# A nanobody against a Flavobacteriaceae sigma-70 factor

The nanobody covered a mostly helical surface of an RNA polymerase sigma-70 factor from Flavobacteriaceae, where aromatic side chains lay among polar and charged ones.

Target sequence: MDTSDAHLLLLSQQDNGLAFRQLYDRHWKRLYLFSLKLLKDETEAKDVVQEVFFTLWSKRKELQIKDTKAYLFATTKYRCLESLRRKRLDTTFLDKAHAFFGENNVEKEIYFKETQNTLAKRIELLPSKTRQIFKMSRYDELTNKEIAYQLNISTKTVEYHITQSIKQLRGAVLVS

Starting nanobody: EVQLVESGGGLVQAGGSLRLSCVASGITGSGLNLAWYRQPPGNERDWVATIFVTLTRYADSVKGRFTVSRDNAKNTLYLQMNSLEPEDTATYYCWDEFNKIWGQGTLVTVSS

All structures were computed, and the effect of each edit was inferred from those predictions rather than measured. Residues were numbered sequentially along each chain, without an antibody numbering scheme. Each candidate was made from, and compared with, the parent sequence, meaning the best design up to that point.

## 1. p.Glu97Ala

Binder Glu97, in CDR3, hydrogen-bonded to target Trp57 and lay against it. In terms of predicted binding, p.Glu97Ala was a large step backward from the parent sequence, and it was dropped.

Alanine made no lasting contact, and the nanobody shifted position. A methyl group can neither reach as far nor accept a hydrogen bond, so the edit probably removed an anchor.

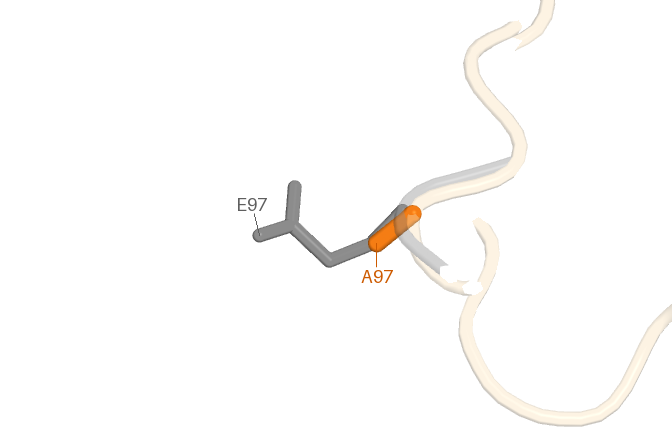
The p.Glu97Ala site, with the old side chain gray, the new one orange and no target residue (blue in these close-ups) near enough to draw. Dashes in these pictures mark polar contacts in a single prediction; the text follows the consensus of the predictions, so the two can differ.

## 2. p.Ser30Asp/p.Val53Ile

Binder Ser30, in CDR1, grazed target Arg21, while binder Val53, in CDR2, rested on target Tyr24 and Gln50. The binding prediction for the pair was much weaker than for the parent sequence, which was retained.

Asp30 only brushed target Gly17, Leu18 and Arg21, and Ile53 kept Tyr24 but lost Gln50. The nanobody moved, separating binder Leu32 and Phe52 from target Tyr24, and binder Leu55 from target Phe54. Either the new charge or the extra bulk could have been responsible.

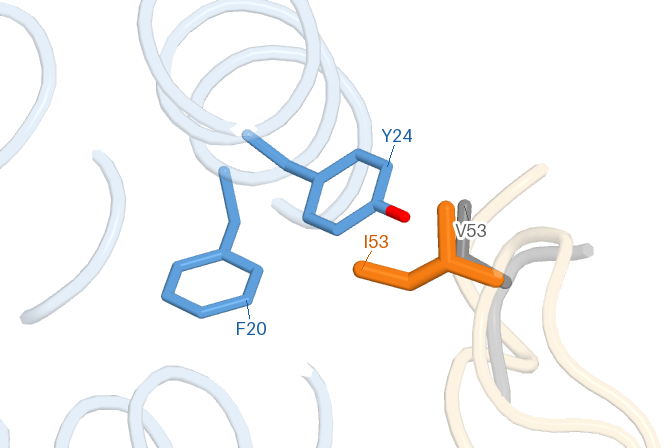
The p.Val53Ile edit beside target Phe20 and Tyr24.

## 3. p.Ser30Gln/p.Phe98Glu

Binder Ser30 lay at the edge of target Arg21, and binder Phe98, in CDR3, sat against target Gly17, Phe20, Arg21 and Trp57. These edits were expected to weaken binding greatly and were discarded.

No reliable binding arrangement emerged. Placing a carboxylate on a largely nonpolar patch was a plausible cause, although the glutamine was not tested separately.

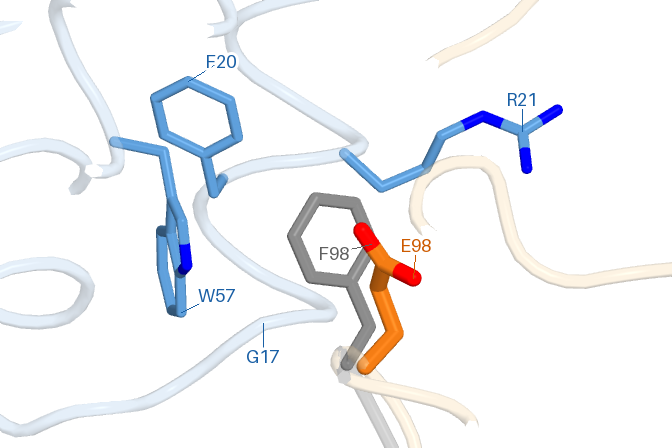
The p.Phe98Glu edit overlaid on the parent complex, with target Gly17, Phe20, Arg21 and Trp57.

## 4. p.Ser30Tyr/p.Arg57Lys

Binder Ser30 had only slight contact with target Arg21. Binder Arg57, in CDR2, formed a salt bridge with target Glu51 and leaned on target Phe54. The predicted affinity conferred by the pair exceeded that of the parent sequence, and both edits were carried forward.

Tyr30 reached target Leu18, and Lys57 preserved the arginine's contacts. Binder Leu55 lost touch with target Phe54, as did binder Phe98 with target Arg21. The tyrosine's added surface may have helped, but the gain could not be assigned to either edit.

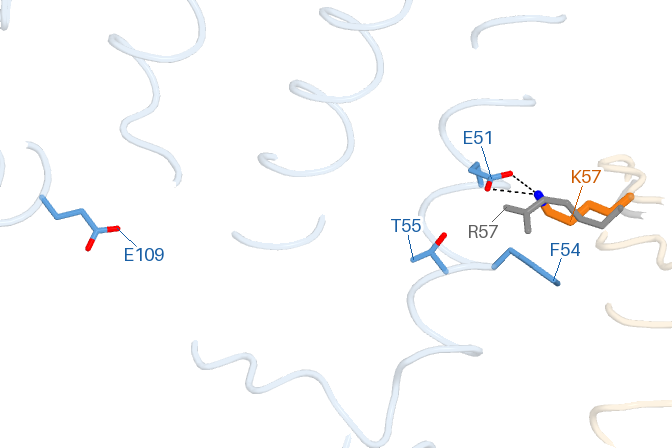
The p.Arg57Lys edit with target Glu51, Phe54, Thr55 and Glu109.

## 5. p.Tyr30Phe

Binder Tyr30 rested against target Leu18. With p.Tyr30Phe in the binder, modelled binding went down sharply, so the tyrosine stayed.

Phe30 found no stable partner. The residues differ only by a hydroxyl, which suggested that this group helped position the ring, though the contacts did not show how.

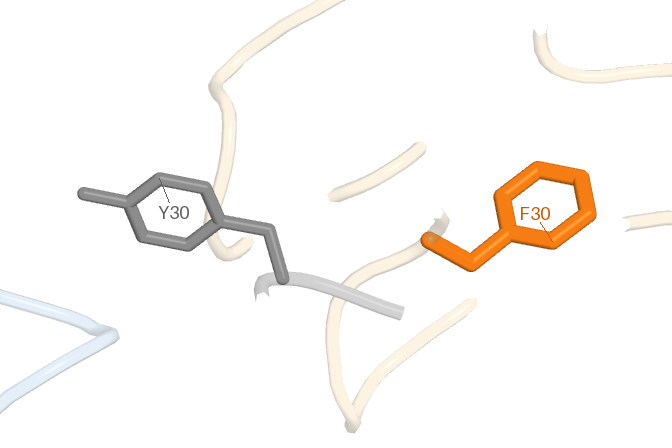
The p.Tyr30Phe site, with no target residue near enough to draw.

## 6. p.Phe52Ser

Binder Phe52, in CDR2, nestled among target Phe20, Gln50, Phe53 and Phe54. For predicted binding, p.Phe52Ser was a major setback relative to the parent sequence and was rejected.

The complex could not be modelled with confidence. A small polar serine would probably have left the space among these aromatic rings unfilled.

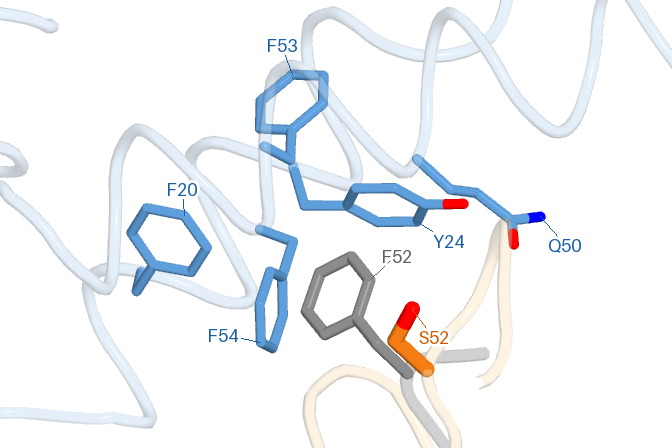
The p.Phe52Ser edit overlaid on the parent complex, with target Phe20, Tyr24, Gln50, Phe53 and Phe54.

## 7. p.Thr54Leu/p.Phe98Ile

Binder Thr54, in CDR2, hydrogen-bonded to target Gln50 through backbone and side chain. Binder Phe98 covered target Gly17, Phe20 and Trp57. The computed verdict was far weaker binding than the parent sequence, and neither edit was kept.

The nanobody had no dependable placement. Leucine lacks threonine's hydroxyl, and isoleucine branches close to the backbone, which might have fitted the patch poorly. The two effects could not be separated.

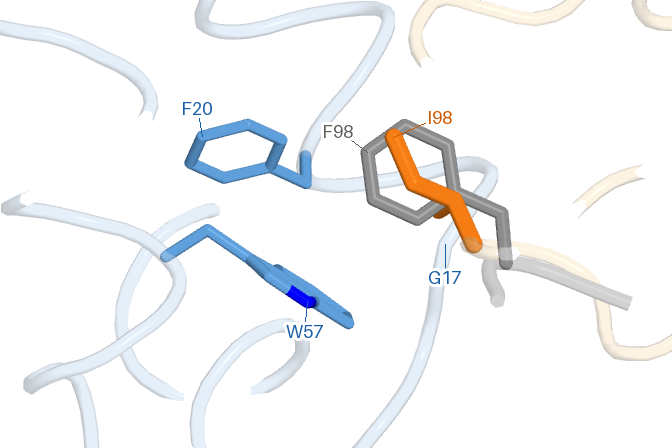
The p.Phe98Ile edit with target Gly17, Phe20 and Trp57.

## 8. p.Val53Met

Binder Val53 touched target Tyr24 and Gln50. The edit p.Val53Met was expected to weaken binding substantially, and valine was retained.

Met53 touched only Tyr24, and the neighboring binder Phe52 also lost target Gln50. Together with the isoleucine in candidate 2, this suggested that larger side chains here disturbed the fit of CDR2 against Gln50.

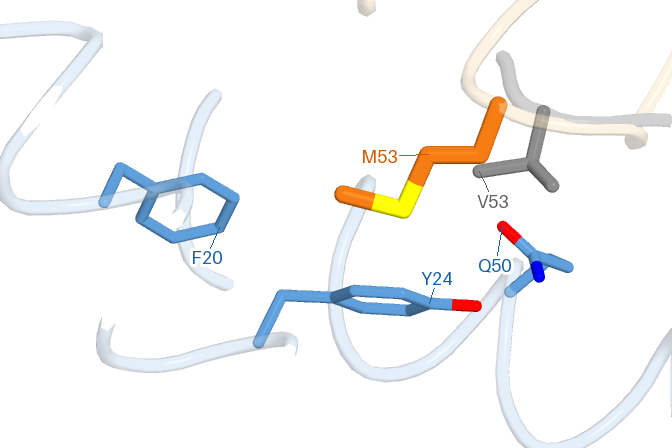
The p.Val53Met edit with target Phe20, Tyr24 and Gln50.

## 9. p.Leu32Trp/p.Lys57Arg

Binder Leu32, in CDR1, lay on target Arg21 and Tyr24, while binder Lys57 paired with target Glu51 and contacted Phe54. The predicted affinity with these edits trailed that of the parent sequence, so both were set aside.

Each new residue kept its predecessor's partners. Binder Phe98 regained target Arg21 and binder Lys100 reached target Asp15, but binder Val53 lost target Tyr24. The bulky tryptophan may have crowded that area, although the return to arginine could also have contributed.

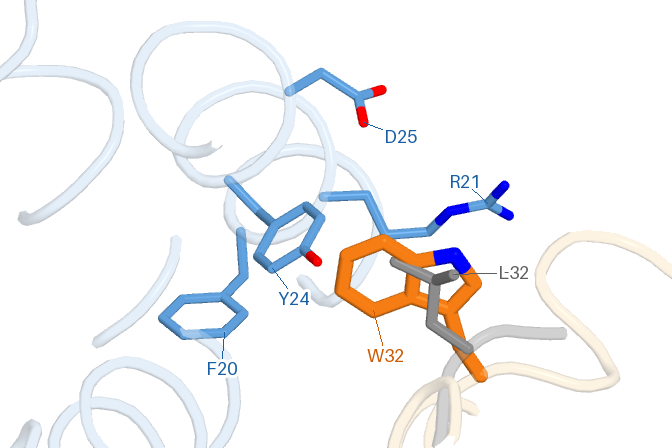
The p.Leu32Trp edit with target Phe20, Arg21, Tyr24 and Asp25.

## 10. p.Tyr30Lys/p.Phe52Leu

Binder Tyr30 contacted target Leu18, and binder Phe52 sat among target Phe20, Gln50, Phe53 and Phe54. When both were replaced, predicted binding fell steeply, and the parent sequence stood.

No trustworthy arrangement was found. Lysine put a positive charge near target Arg21, and leucine offered the aromatic cluster less surface and no ring. Either could have accounted for the loss.

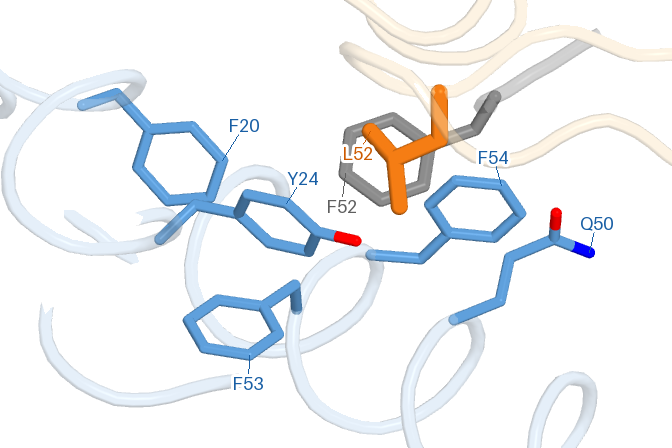
The p.Phe52Leu edit with target Phe20, Tyr24, Gln50, Phe53 and Phe54.

## 11. p.Phe98Leu

Binder Phe98 lay across target Gly17, Phe20 and Trp57. In terms of predicted binding, p.Phe98Leu was an improvement over the parent sequence, and it was carried forward.

Leu98 touched the same residues, so the contacts alone did not explain the gain. The patch apparently did not require a ring, and a smaller nonpolar side chain may have fitted more comfortably.

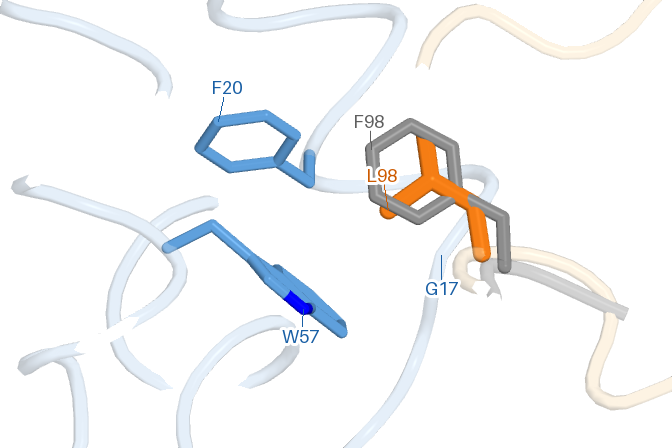
The p.Phe98Leu edit with target Gly17, Phe20 and Trp57.

## 12. p.Gly31Ile/p.Asn33Tyr

In CDR1, binder Gly31 had no consistent target contact, and binder Asn33 just reached target Phe54 and Trp57. The binding prediction for the pair was stronger than for the parent sequence, and both edits were adopted.

Tyr33 settled against Phe54 and Trp57, while Ile31 remained without a steady partner. The added aromatic packing was a likely explanation, but replacing glycine could also have stiffened the loop, and neither edit was tried alone.

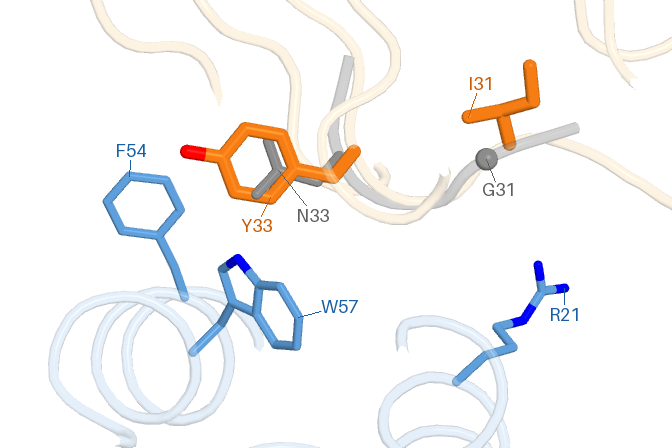
The p.Gly31Ile/p.Asn33Tyr edits with target Arg21, Phe54 and Trp57.

## 13. p.Glu97Gln

Binder Glu97 lay along target Trp57 and hydrogen-bonded to it. The edit p.Glu97Gln was expected to weaken binding markedly and was not kept.

Despite its similar size, glutamine held no lasting contact. Taken with the alanine result, this pointed to the carboxylate, a stronger acceptor than an amide for the tryptophan's ring NH.

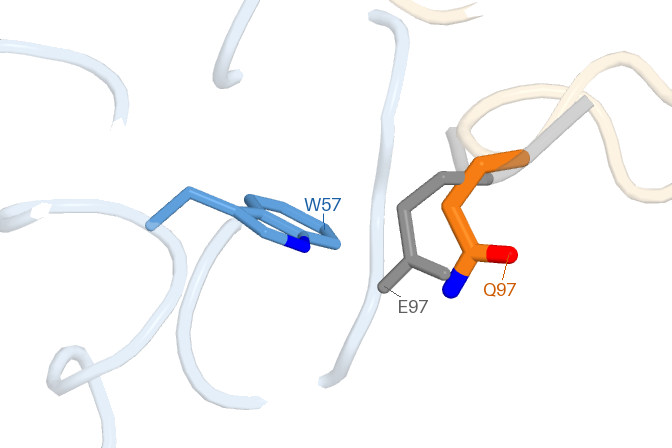
The p.Glu97Gln edit beside target Trp57.

## 14. p.Thr54Ser

Binder Thr54 made backbone and side-chain hydrogen bonds to target Gln50. The predicted affinity conferred by p.Thr54Ser roughly equaled that of the parent sequence, which remained in place.

Ser54 preserved those bonds. Threonine's methyl group therefore seemed dispensable as long as a hydroxyl remained.

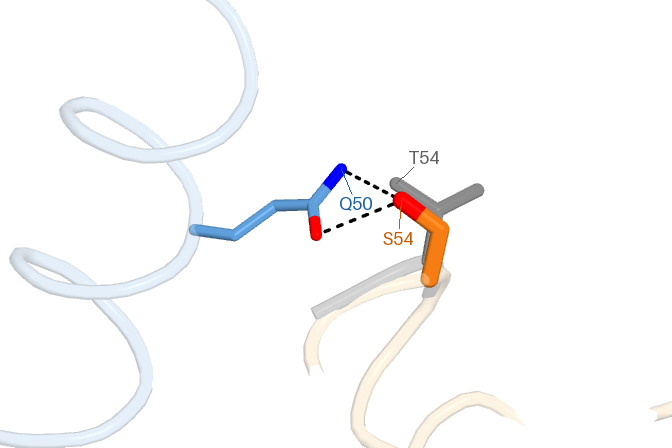
The p.Thr54Ser edit beside target Gln50.

## 15. p.Leu98Asp

Binder Leu98 rested on target Gly17, Phe20 and Trp57. With p.Leu98Asp in the binder, computed binding dropped a long way, so leucine was retained.

Asp98 merely skimmed Trp57, and the nanobody shifted. Binder Tyr30 traded a backbone hydrogen bond to target Arg21 for a side-chain one and gained packing against Leu18 and Arg21. Binder Leu32 lost target Tyr24, and binder Tyr33 lost target Trp57. As with glutamate in candidate 3, a charged group probably suited this nonpolar patch poorly.

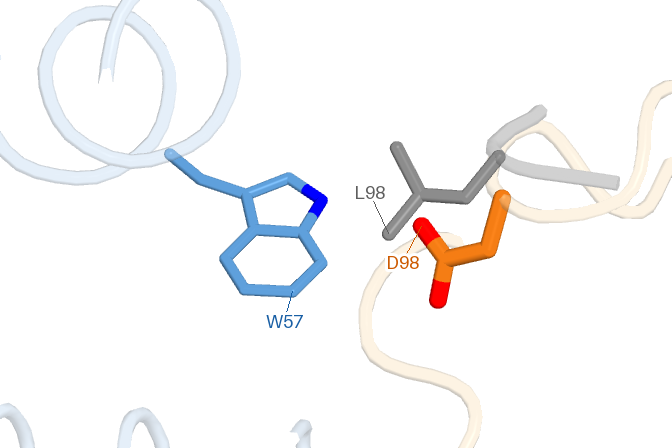
The p.Leu98Asp edit beside target Trp57.

## The resulting design

The best design was candidate 12, carrying p.Ser30Tyr/p.Gly31Ile/p.Asn33Tyr/p.Arg57Lys/p.Phe98Leu. Its interface was modelled with confidence, and its predicted binding was far better than that of the starting nanobody.

Final sequence: EVQLVESGGGLVQAGGSLRLSCVASGITGYILYLAWYRQPPGNERDWVATIFVTLTKYADSVKGRFTVSRDNAKNTLYLQMNSLEPEDTATYYCWDELNKIWGQGTLVTVSS

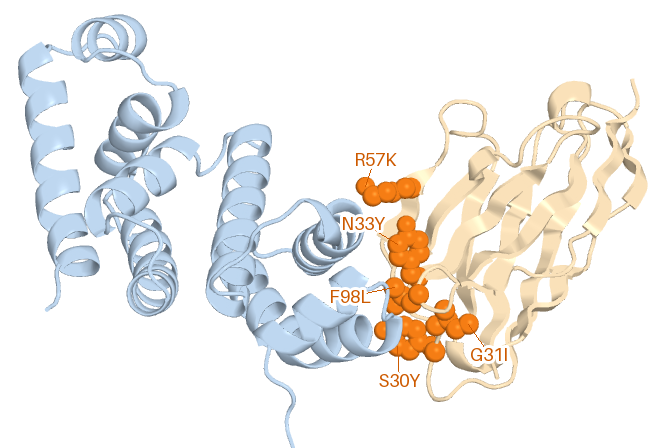
The whole final complex, with the target pale blue, the binder pale orange and the side chains that differ from the start as orange spheres.

## What this target wants from a binder

The predictions favored nonpolar coverage of the target's aromatic surface. Binder Phe52 sat among target Phe20, Tyr24, Gln50, Phe53 and Phe54, with binder Leu32 and a compact Val53 beside it on Tyr24. Leucine was preferred at binder position 98, against target Gly17, Phe20 and Trp57. Binder Tyr33 covered target Phe54 and Trp57, though its benefit was seen only together with Ile31.

Around this core, the predictions favored specific polar partners: binder Glu97 for target Trp57, threonine or serine at binder position 54 for target Gln50, and a positive residue at binder position 57 for target Glu51. Tyrosine was preferred to phenylalanine at binder position 30, which ended with a backbone hydrogen bond to target Arg21.

On the binder, the predictions argued against shrinking Phe52, enlarging Val53, placing an acid at position 98, or removing the carboxylate of Glu97 or the hydroxyl of Tyr30. Leucine at 54, tryptophan at 32 and isoleucine at 98 appeared only in unfavorable pairs, so the case against each was less certain.